# A nanobody at the surface of CheW

The target was chemotaxis protein CheW from Gluconobacter.

Target sequence: MSQILIFSSNNQEYSIDIRCVKEIRNWINSTPVPDSSEFLEGIINIRGSVIPLIDFSKKINASGMKHEKKAIIVVEGNNKIISFSVEDVLEILDFEQENLKDFSNLNLNENCSFFEGIINLENRNIFKIDESLFIKDCIHGD

Starting nanobody: QVQLVESGGGLVQPGRSLRLSCAASGYEDPPIVLAWYRQAPGKQRELVASIFSNGRTNYADSVKGRFTISRDNGKNTVYLQMNSLKPEDTAVYYCNVFLSPYWGQGTQVTVSS

This is the structural model for those sequences.
Amino acid sequence: MSQILIFSSNNQEYSIDIRCVKEIRNWINSTPVPDSSEFLEGIINIRGSVIPLIDFSKKINASGMKHEKKAIIVVEGNNKIISFSVEDVLEILDFEQENLKDFSNLNLNENCSFFEGIINLENRNIFKIDESLFIKDCIHGD
Amino acid sequence: QVQLVESGGGLVQPGRSLRLSCAASGYEDPPIVLAWYRQAPGKQRELVASIFSNGRTNYADSVKGRFTISRDNGKNTVYLQMNSLKPEDTAVYYCNVFLSPYWGQGTQVTVSS
């Protein structure tokens, strides 16, 4: 059993392994980077370190109602640190691998390459992110 | 600028209760996640309880049913109600903005007869 952080964007719930989460903070404006990918919101300074801030909704090409961003999640993996903005951060839950429904039978677009599957939990469908693939994809963007 | 001030600790007998408070200052908006940690002599600091801005809570197995975390967003204050205290709860208790590097002095809780 492991723990996952649940967050939301565009009325959909997503999750990531809590062990990669380094910080959860209130949303702040970032410094824009000229000629950067459309997913890159900008850069932010965390205790002297400059890290990229990714717009999660844009990164996953989300459709649906857009709400104001409330939070930034800072994650570390593959010797890299990135952050991403989300509309809300909801809770930490225990996760059982047997509750994960694989994407192998769904022909989803390539922008779903970092999703492991869907967790069905108490009438909730929560997308599970592979943190290593997500971080790699954010760094190698365009 | 960021300060965390813990209070409410003390020496108590097993089975008694204590209520810890933590004032967090230097934040413009209420933090998304507030937490209590504890550190017993010779051990690593451990997460005891956390509370999200939406009111959701998490507890370490060792304290479930005995401890209750709460917050007052208007005061940027987090509380830990500790009931049915045991000698193994003896530790210095710290509040923190989820893994932030800003730590206070902590407050000592000692449970002994």
């Amino acid at each position: 059993m492991s723990q996952i952080l649940i967050f939301s964007s565009n009325n959909q719930e997503y999750s990531i392994d809590i062990r990669c989460v380094k910080e959860i903070r209130n949303w702040i404006n970032s410094t824009p980077v000229p000629d950067s990918s459309e997913f890159l919101e900008g850069i932010i300074n965390i205790r002297g370190s400059v890290i990229p801030l990714i717009d999660f909704s844009k990164k996953i090409n989300a459709s649906g109602m857009k709400h104001e961003k409330k939070a930034i999640i800072v994650v570390e993996g593959n010797n890299k640190i990135i952050s991403f903005s989300v509309e809300d951060v909801l809770e930490i839950l225990d996760f059982e691998q047997e509750n994960l429904k694989d994407f192998s039978n769904l022909n989803l677009n390539e922008n779903c390459s970092f999703f492991e599957g869907i967790i069905n939990l108490e009438n909730r469908n929560i997308f599970k992110i592979d943190e290593s693939l997500f971080i790699k994809d954010c760094i190698h963007g365009d | 600028q960021v300060q965390l001030v813990e209070s409410g600790g003390g020496l108590v007998q097993p089975g008694r209760s204590l209520r810890l408070s933590c004032a967090a200052s230097g934040y413009e908006d209420p933090p998304i996640v507030l937490a209590w940690y504890r550190q017993a002599p010779g051990k690593q600091r451990e997460l005891v309880a956390s509370i999200f801005s939406n009111g959701r809570t998490n507890y370490a197995d060792s304290v479930k049913g005995r401890f209750t975390i709460s917050r007052d967003n208007g005061k940027n204050t987090v509380y830990l109600q500790m009931n049915s205290l045991k000698p193994e709860d003896t530790a210095v208790y710290y509040c923190n903005v989820f893994l932030s590097p800003y730590w206070g002095q902590g407050t000592q809780v000692t449970v002994s007869s």

All structures and binding effects described here were predicted by computation, and none was measured.

## CDR1 and CDR2 against the target's strands

The first step was N54D in CDR2 (numbering runs sequentially along each chain). The binder's Asn54 had formed a hydrogen bond to the backbone of target Leu90. The edit was predicted to be deleterious, so the starting design remained the template, the best design so far on which each edit was made. The variant could not be placed reliably on CheW. One possible reason is that aspartate brought a charge that was costly to shield from water beside a leucine.

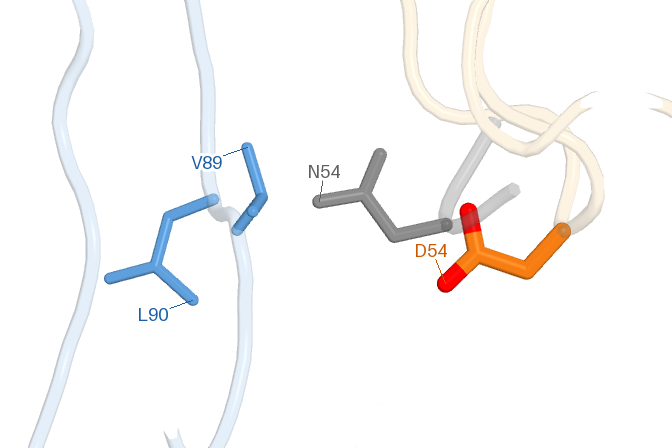
N54D beside target Val89 and Leu90, with the old side chain in gray, the new one in orange and target residues in blue. Each close-up shows one of several predicted models, with close polar atoms joined by dashes; the text counts only contacts that most of the models share.

In CDR1, D29L replaced an aspartate that only grazed target Asn26. Predicted affinity increased, and the edit entered the template. Leu29 rested more fully against Asn26, which suggests that covering this part of the target was worth more than keeping a charge nearby. Even a polar residue offers surface for a nonpolar neighbor to lie on.

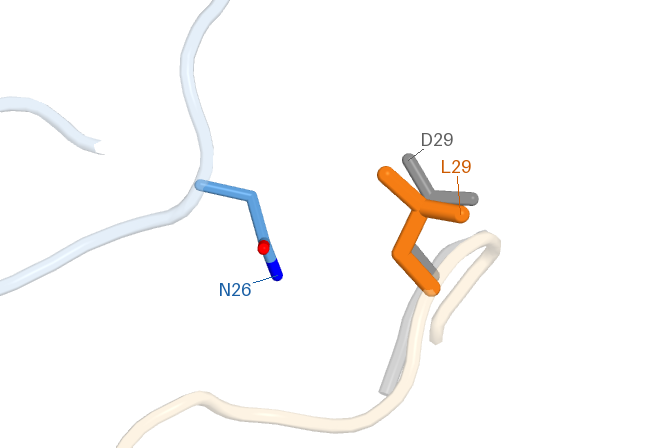
D29L and target Asn26.

N54V returned to the CDR2 asparagine and its hydrogen bond to the target's Leu90 backbone. This variant was superior by the score and became the template. Val54 made close contact with Leu90 in place of the hydrogen bond. Taken with the aspartate result, this implied that the site favored a compact nonpolar group over a polar or acidic one.

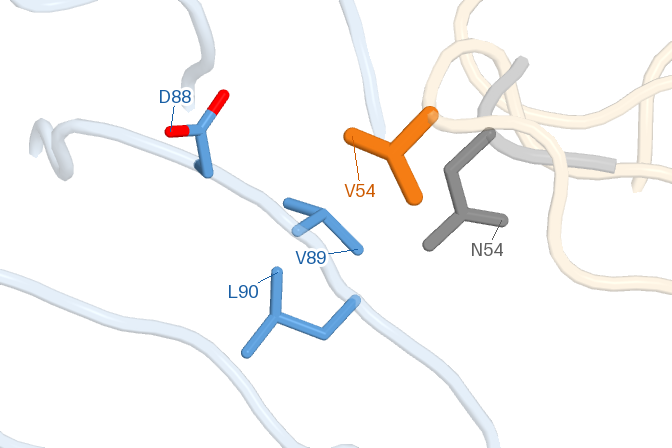
N54V with target Asp88, Val89 and Leu90.

## CDR3 near target Ile24, and CDR2 near target Ile92

The next step, L99F, enlarged a CDR3 leucine that lay against target Val21 and Lys22. Predicted affinity decreased sharply, and leucine stayed. Phe99 kept both contacts and also reached target Ile18, Glu23 and Ile24, so the contacts alone did not explain the loss. The rigid ring may have fitted only at some cost to the loop's shape.

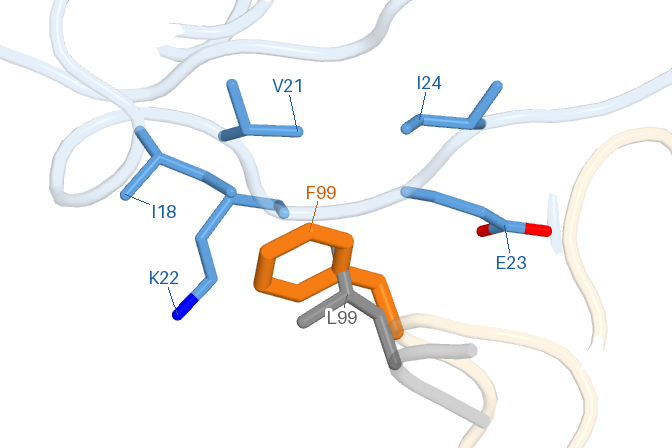
L99F among target Ile18, Val21, Lys22, Glu23 and Ile24.

Back in CDR2, N58I changed an asparagine that had only a glancing contact with target Ile92. The edit was predicted to be neutral and was not carried forward. Ile58 did settle against Ile92, but extra nonpolar contact at this position apparently brought little on its own.

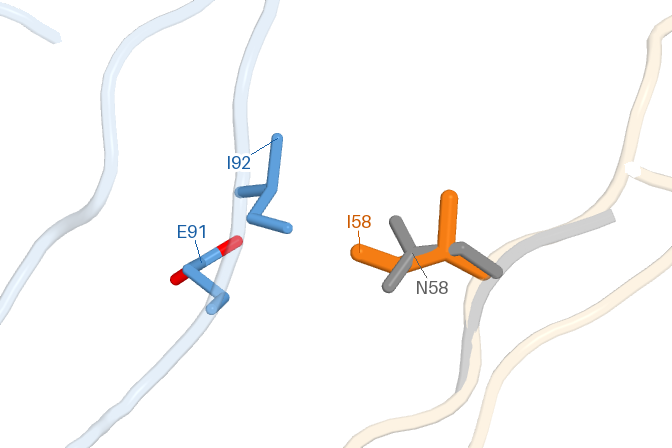
N58I next to target Glu91 and Ile92.

F98W put a larger ring in place of the CDR3 phenylalanine that touched target Ile18, Ile24 and Ile92. The variant was inferior by the score, leaving the template unchanged. Trp98 met the same isoleucines. Its added bulk thus found no new partner and may have been harder to accommodate between the loop and the target.

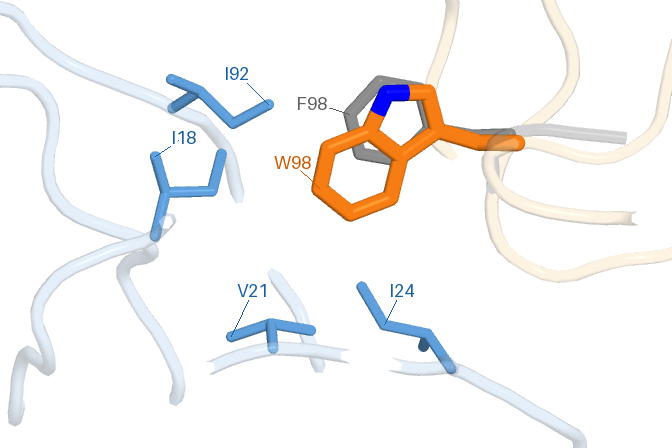
F98W with target Ile18, Val21, Ile24 and Ile92.

N58H offered a different replacement for the binder asparagine that brushed target Ile92. It was predicted to boost binding and was kept. His58 lay against Ile92 and formed hydrogen bonds to target Gln3 and Asp94. Since isoleucine had supplied the Ile92 contact without benefit, the polar bonds were the likely source of the gain. They seemed to outweigh a new close approach between two negative charges, the binder's framework Asp61 and target Asp94.

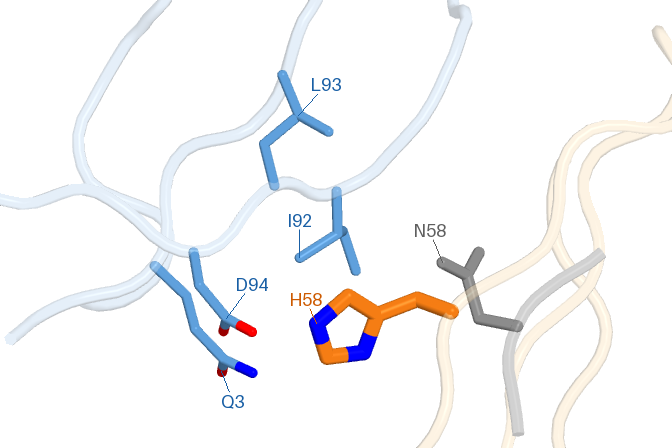
N58H amid target Gln3, Ile92, Leu93 and Asp94.

With L99Y, the edit fell on the CDR3 leucine that now touched target Val21, Lys22 and Glu23. Predicted affinity decreased, and the template kept Leu99. Tyr99 held on to Val21 and Lys22 but lost Glu23, while the binder's His58 gained closer contact with target Asp94. Both aromatic replacements had now fared worse than leucine despite different contacts, hinting that a broad, flat side chain suited this spot poorly.

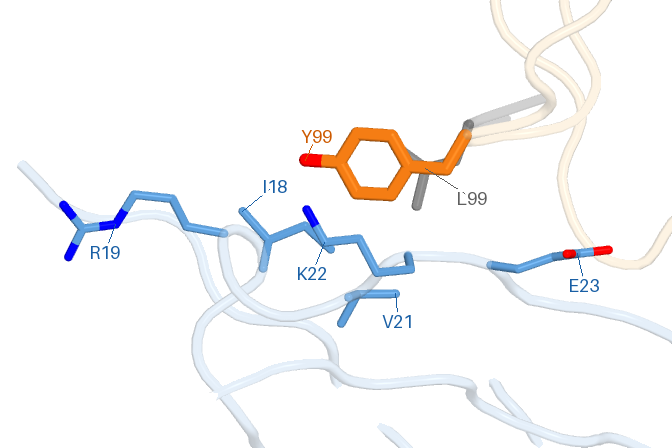
L99Y near target Ile18, Arg19, Val21, Lys22 and Glu23.

## CDR2 along the strand around target Glu91

F52D substituted an acid for the CDR2 phenylalanine that covered target Leu5 and the run of Val89, Leu90, Glu91 and Ile92. The edit was predicted to be strongly deleterious and was discarded. No dependable binding arrangement emerged for the variant. Aspartate would presumably have left this largely nonpolar patch uncovered while bringing a negative charge toward Glu91.

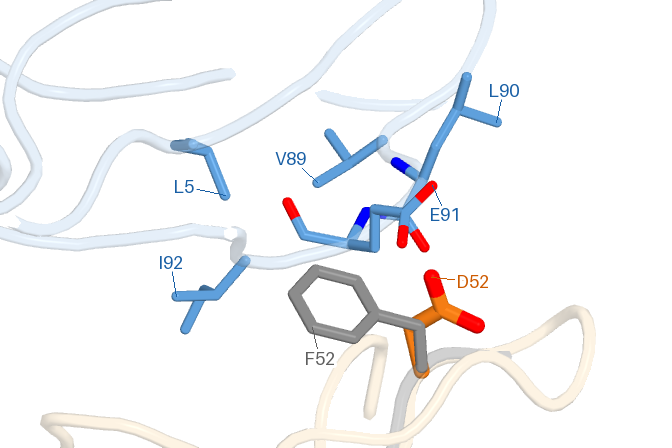
F52D laid onto the template's pose, with target Leu5 and Val89 through Ile92.

R56D reversed the charge of a CDR2 arginine that lay along target Leu90 and Glu91, formed a salt bridge with Glu91 and sat near the like charge of target Arg124. By the score, the variant was far inferior, so arginine remained. Asp56 still touched Glu91, but now as one acid facing another. Turning attraction into repulsion probably cost much more than was recovered by removing a positive charge near Arg124.

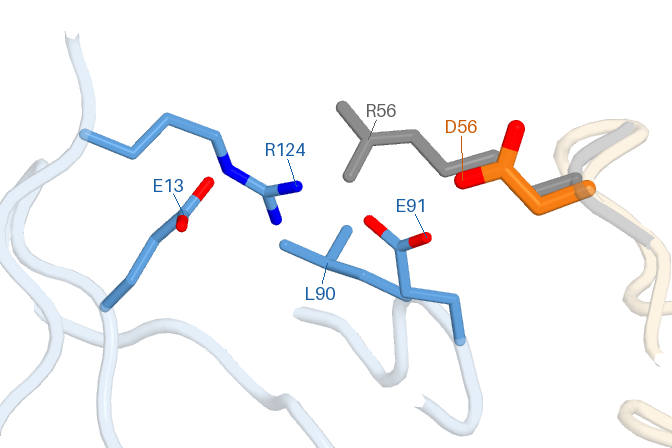
R56D with target Glu13, Leu90, Glu91 and Arg124.

F52L kept binder position 52 nonpolar while removing the ring that spanned target Leu5 and Val89 through Ile92. It was predicted to diminish binding greatly, and Phe52 was retained. The modelled complex was too uncertain for new contacts to be read. Hydrophobicity alone appeared insufficient here, and the patch probably needed the reach and flat face of the ring.

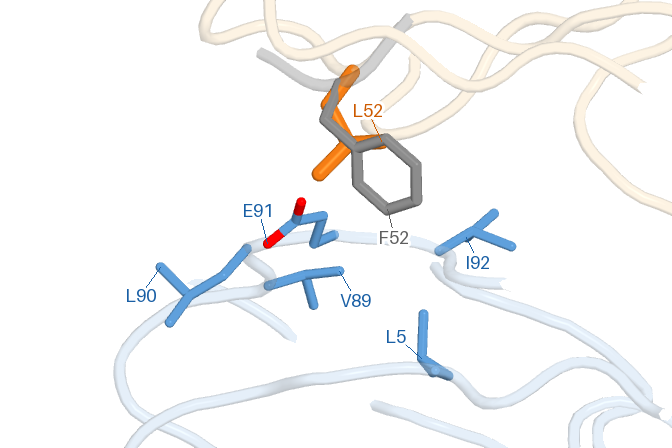
F52L beside target Leu5, Val89, Leu90, Glu91 and Ile92.

## CDR1 around target Asn26

P31R exchanged a CDR1 proline, in only marginal contact with target Asn26, for a long, charged side chain. Predicted affinity decreased steeply, and the edit was dropped. The variant had no trustworthy placement on the target, and proline's slight contact did not account for so large an effect. Because proline restricts the backbone, it may have held the loop in a shape that presented its neighbors to CheW, although a poor fit of arginine itself was also possible.

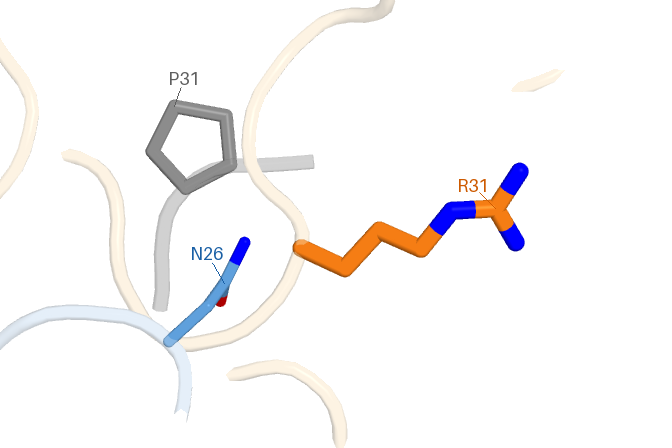
P31R and target Asn26.

One residue along, I32T altered an isoleucine nestled among target Ile24, Arg25, Asn26, Ala71 and Val89. The result was far inferior by the score and was not adopted. Thr32 made hydrogen bonds to Asn26, including one through the backbone, and still touched Val89, but gave up the other partners. Elsewhere, binder Leu29 lost contact with target Asn26, and binder Leu99 with target Val21 and Glu23. The new bonds apparently could not replace a nonpolar side chain that helped seat more than one loop.

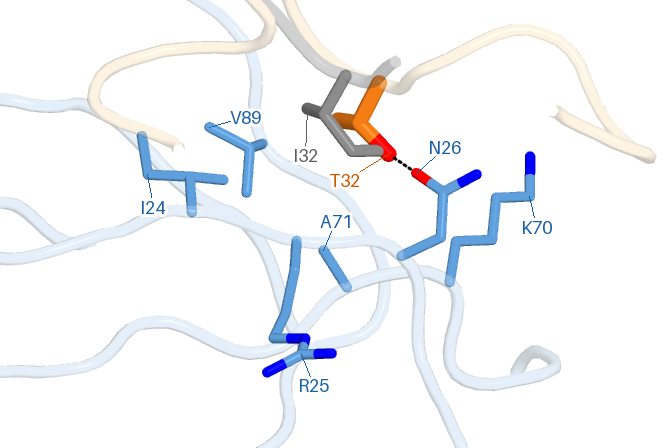
I32T among target Ile24, Arg25, Asn26, Lys70, Ala71 and Val89.

## CDR3 and CDR2 around the target's isoleucines

F98G removed the CDR3 side chain that leaned on target Ile18, Ile24 and Ile92. The edit was predicted to be beneficial and joined the template. Gly98 formed a main-chain hydrogen bond with the main chain of Ile24, and the neighboring contacts shifted. Binder Leu99 left target Val21 and Lys22 for Ile18 and Ile24, binder Ser100 met target Glu23, and binder Ile32 lost target Arg25. A plausible reading, consistent with the tryptophan result, is that a bulky residue 98 had kept the loop's backbone from the target strand. Without it, leucine could take over part of the ring's nonpolar role.

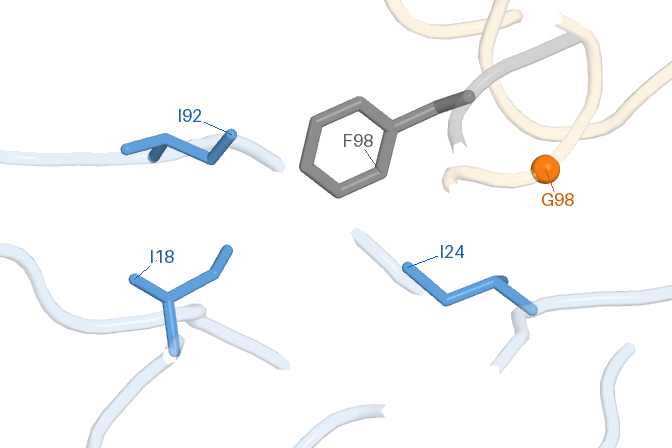
F98G with target Ile18, Ile24 and Ile92.

In CDR2, F52R put arginine where phenylalanine still covered target Leu5 and Val89 through Ile92. A large decrease in predicted affinity followed, and the template stood. As with aspartate and leucine, the variant's position on CheW was uncertain. Arginine could in principle have paired with target Glu91, but its flexible, charged side chain was probably a poor substitute for an aromatic ring on this patch.

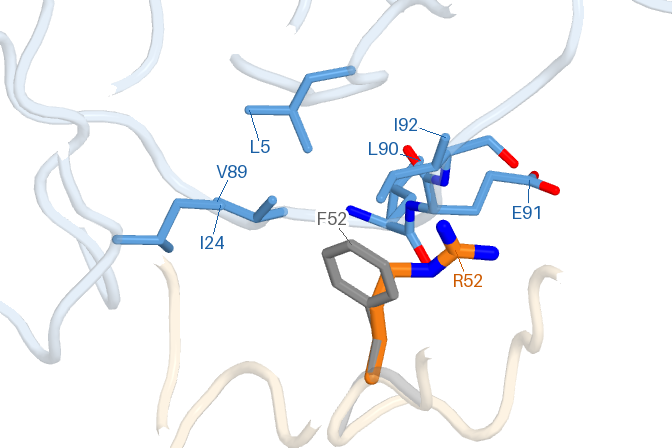
F52R laid onto the template's pose, with target Leu5, Ile24 and Val89 through Ile92.

L99E introduced a charge at the CDR3 leucine, whose partners were now target Ile18 and Ile24. It was predicted to diminish binding and was set aside. Glu99 only skimmed target Lys22, Glu23 and Ile24, with no salt bridge to the lysine, while binder Ile32 regained target Arg25. Loss of nonpolar cover over the isoleucines was the likely cost.

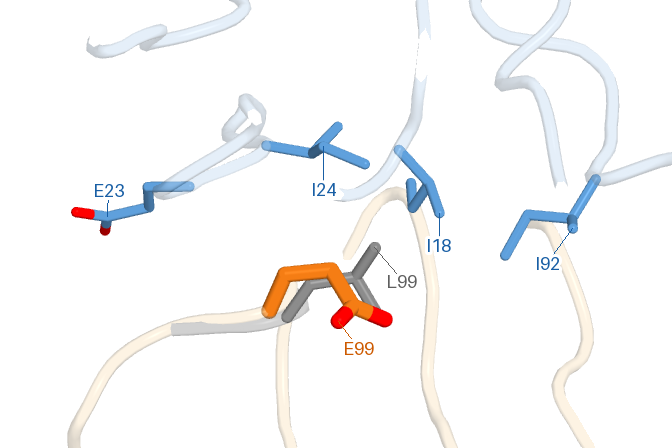
L99E near target Ile18, Glu23, Ile24 and Ile92.

H58L replaced the CDR2 histidine, which in this template touched target Ile92 and Asp94 and was hydrogen-bonded to the latter. The variant was inferior by the score, so histidine stayed. Leu58 kept only the Ile92 contact. This echoed the earlier isoleucine edit and supported the inference that histidine's advantage came from its polar interaction.

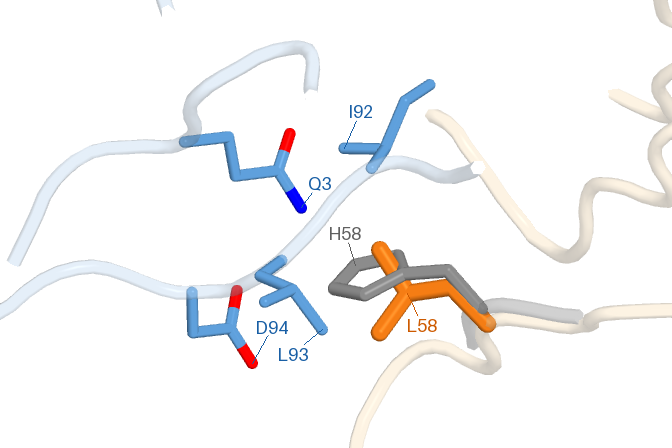
H58L with target Gln3, Ile92, Leu93 and Asp94.

## The interface as a whole

The best design carried D29L/N54V/N58H/F98G. It was far superior to the starting nanobody by the score, and its interface was predicted with confidence.

Final nanobody: QVQLVESGGGLVQPGRSLRLSCAASGYELPPIVLAWYRQAPGKQRELVASIFSVGRTHYADSVKGRFTISRDNGKNTVYLQMNSLKPEDTAVYYCNVGLSPYWGQGTQVTVSS

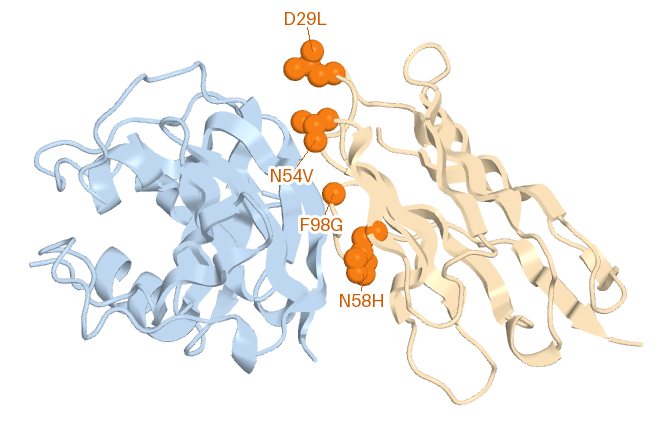
The whole final complex, with CheW in pale blue, the nanobody in pale orange and the side chains that differ from the start as orange spheres.

The predictions favored a binder built around Phe52, Ile32 and Arg56. Position 52 called for an aromatic ring over target Leu5 and Val89 through Ile92. Position 32 called for a branched nonpolar side chain among target Ile24, Asn26, Ala71 and Val89, and position 56 for a positive charge facing target Glu91. Keeping the binder's Pro31 was also strongly favored over arginine, perhaps for the shape it gave CDR1.

Around that core, the preferred binder residues were aliphatic ones of modest size: Leu29 on target Asn26, Val54 on target Leu90, and Leu99 on target Ile18 and Ile24. Position 58 did best with histidine, which could both touch target Ile92 and bond to target Asp94. Position 98 did best with glycine, whose backbone paired with that of target Ile24.

The predictions argued against acids at binder positions 52, 54, 56 and 99, against leucine or arginine in place of Phe52, and against bulky rings at 98 and 99. They also gave no automatic reward for extra contacts or hydrogen bonds. New polar bonds were favored where nonpolar cover was largely preserved, as at positions 58 and 98, and disfavored where they came at its expense, as at position 32.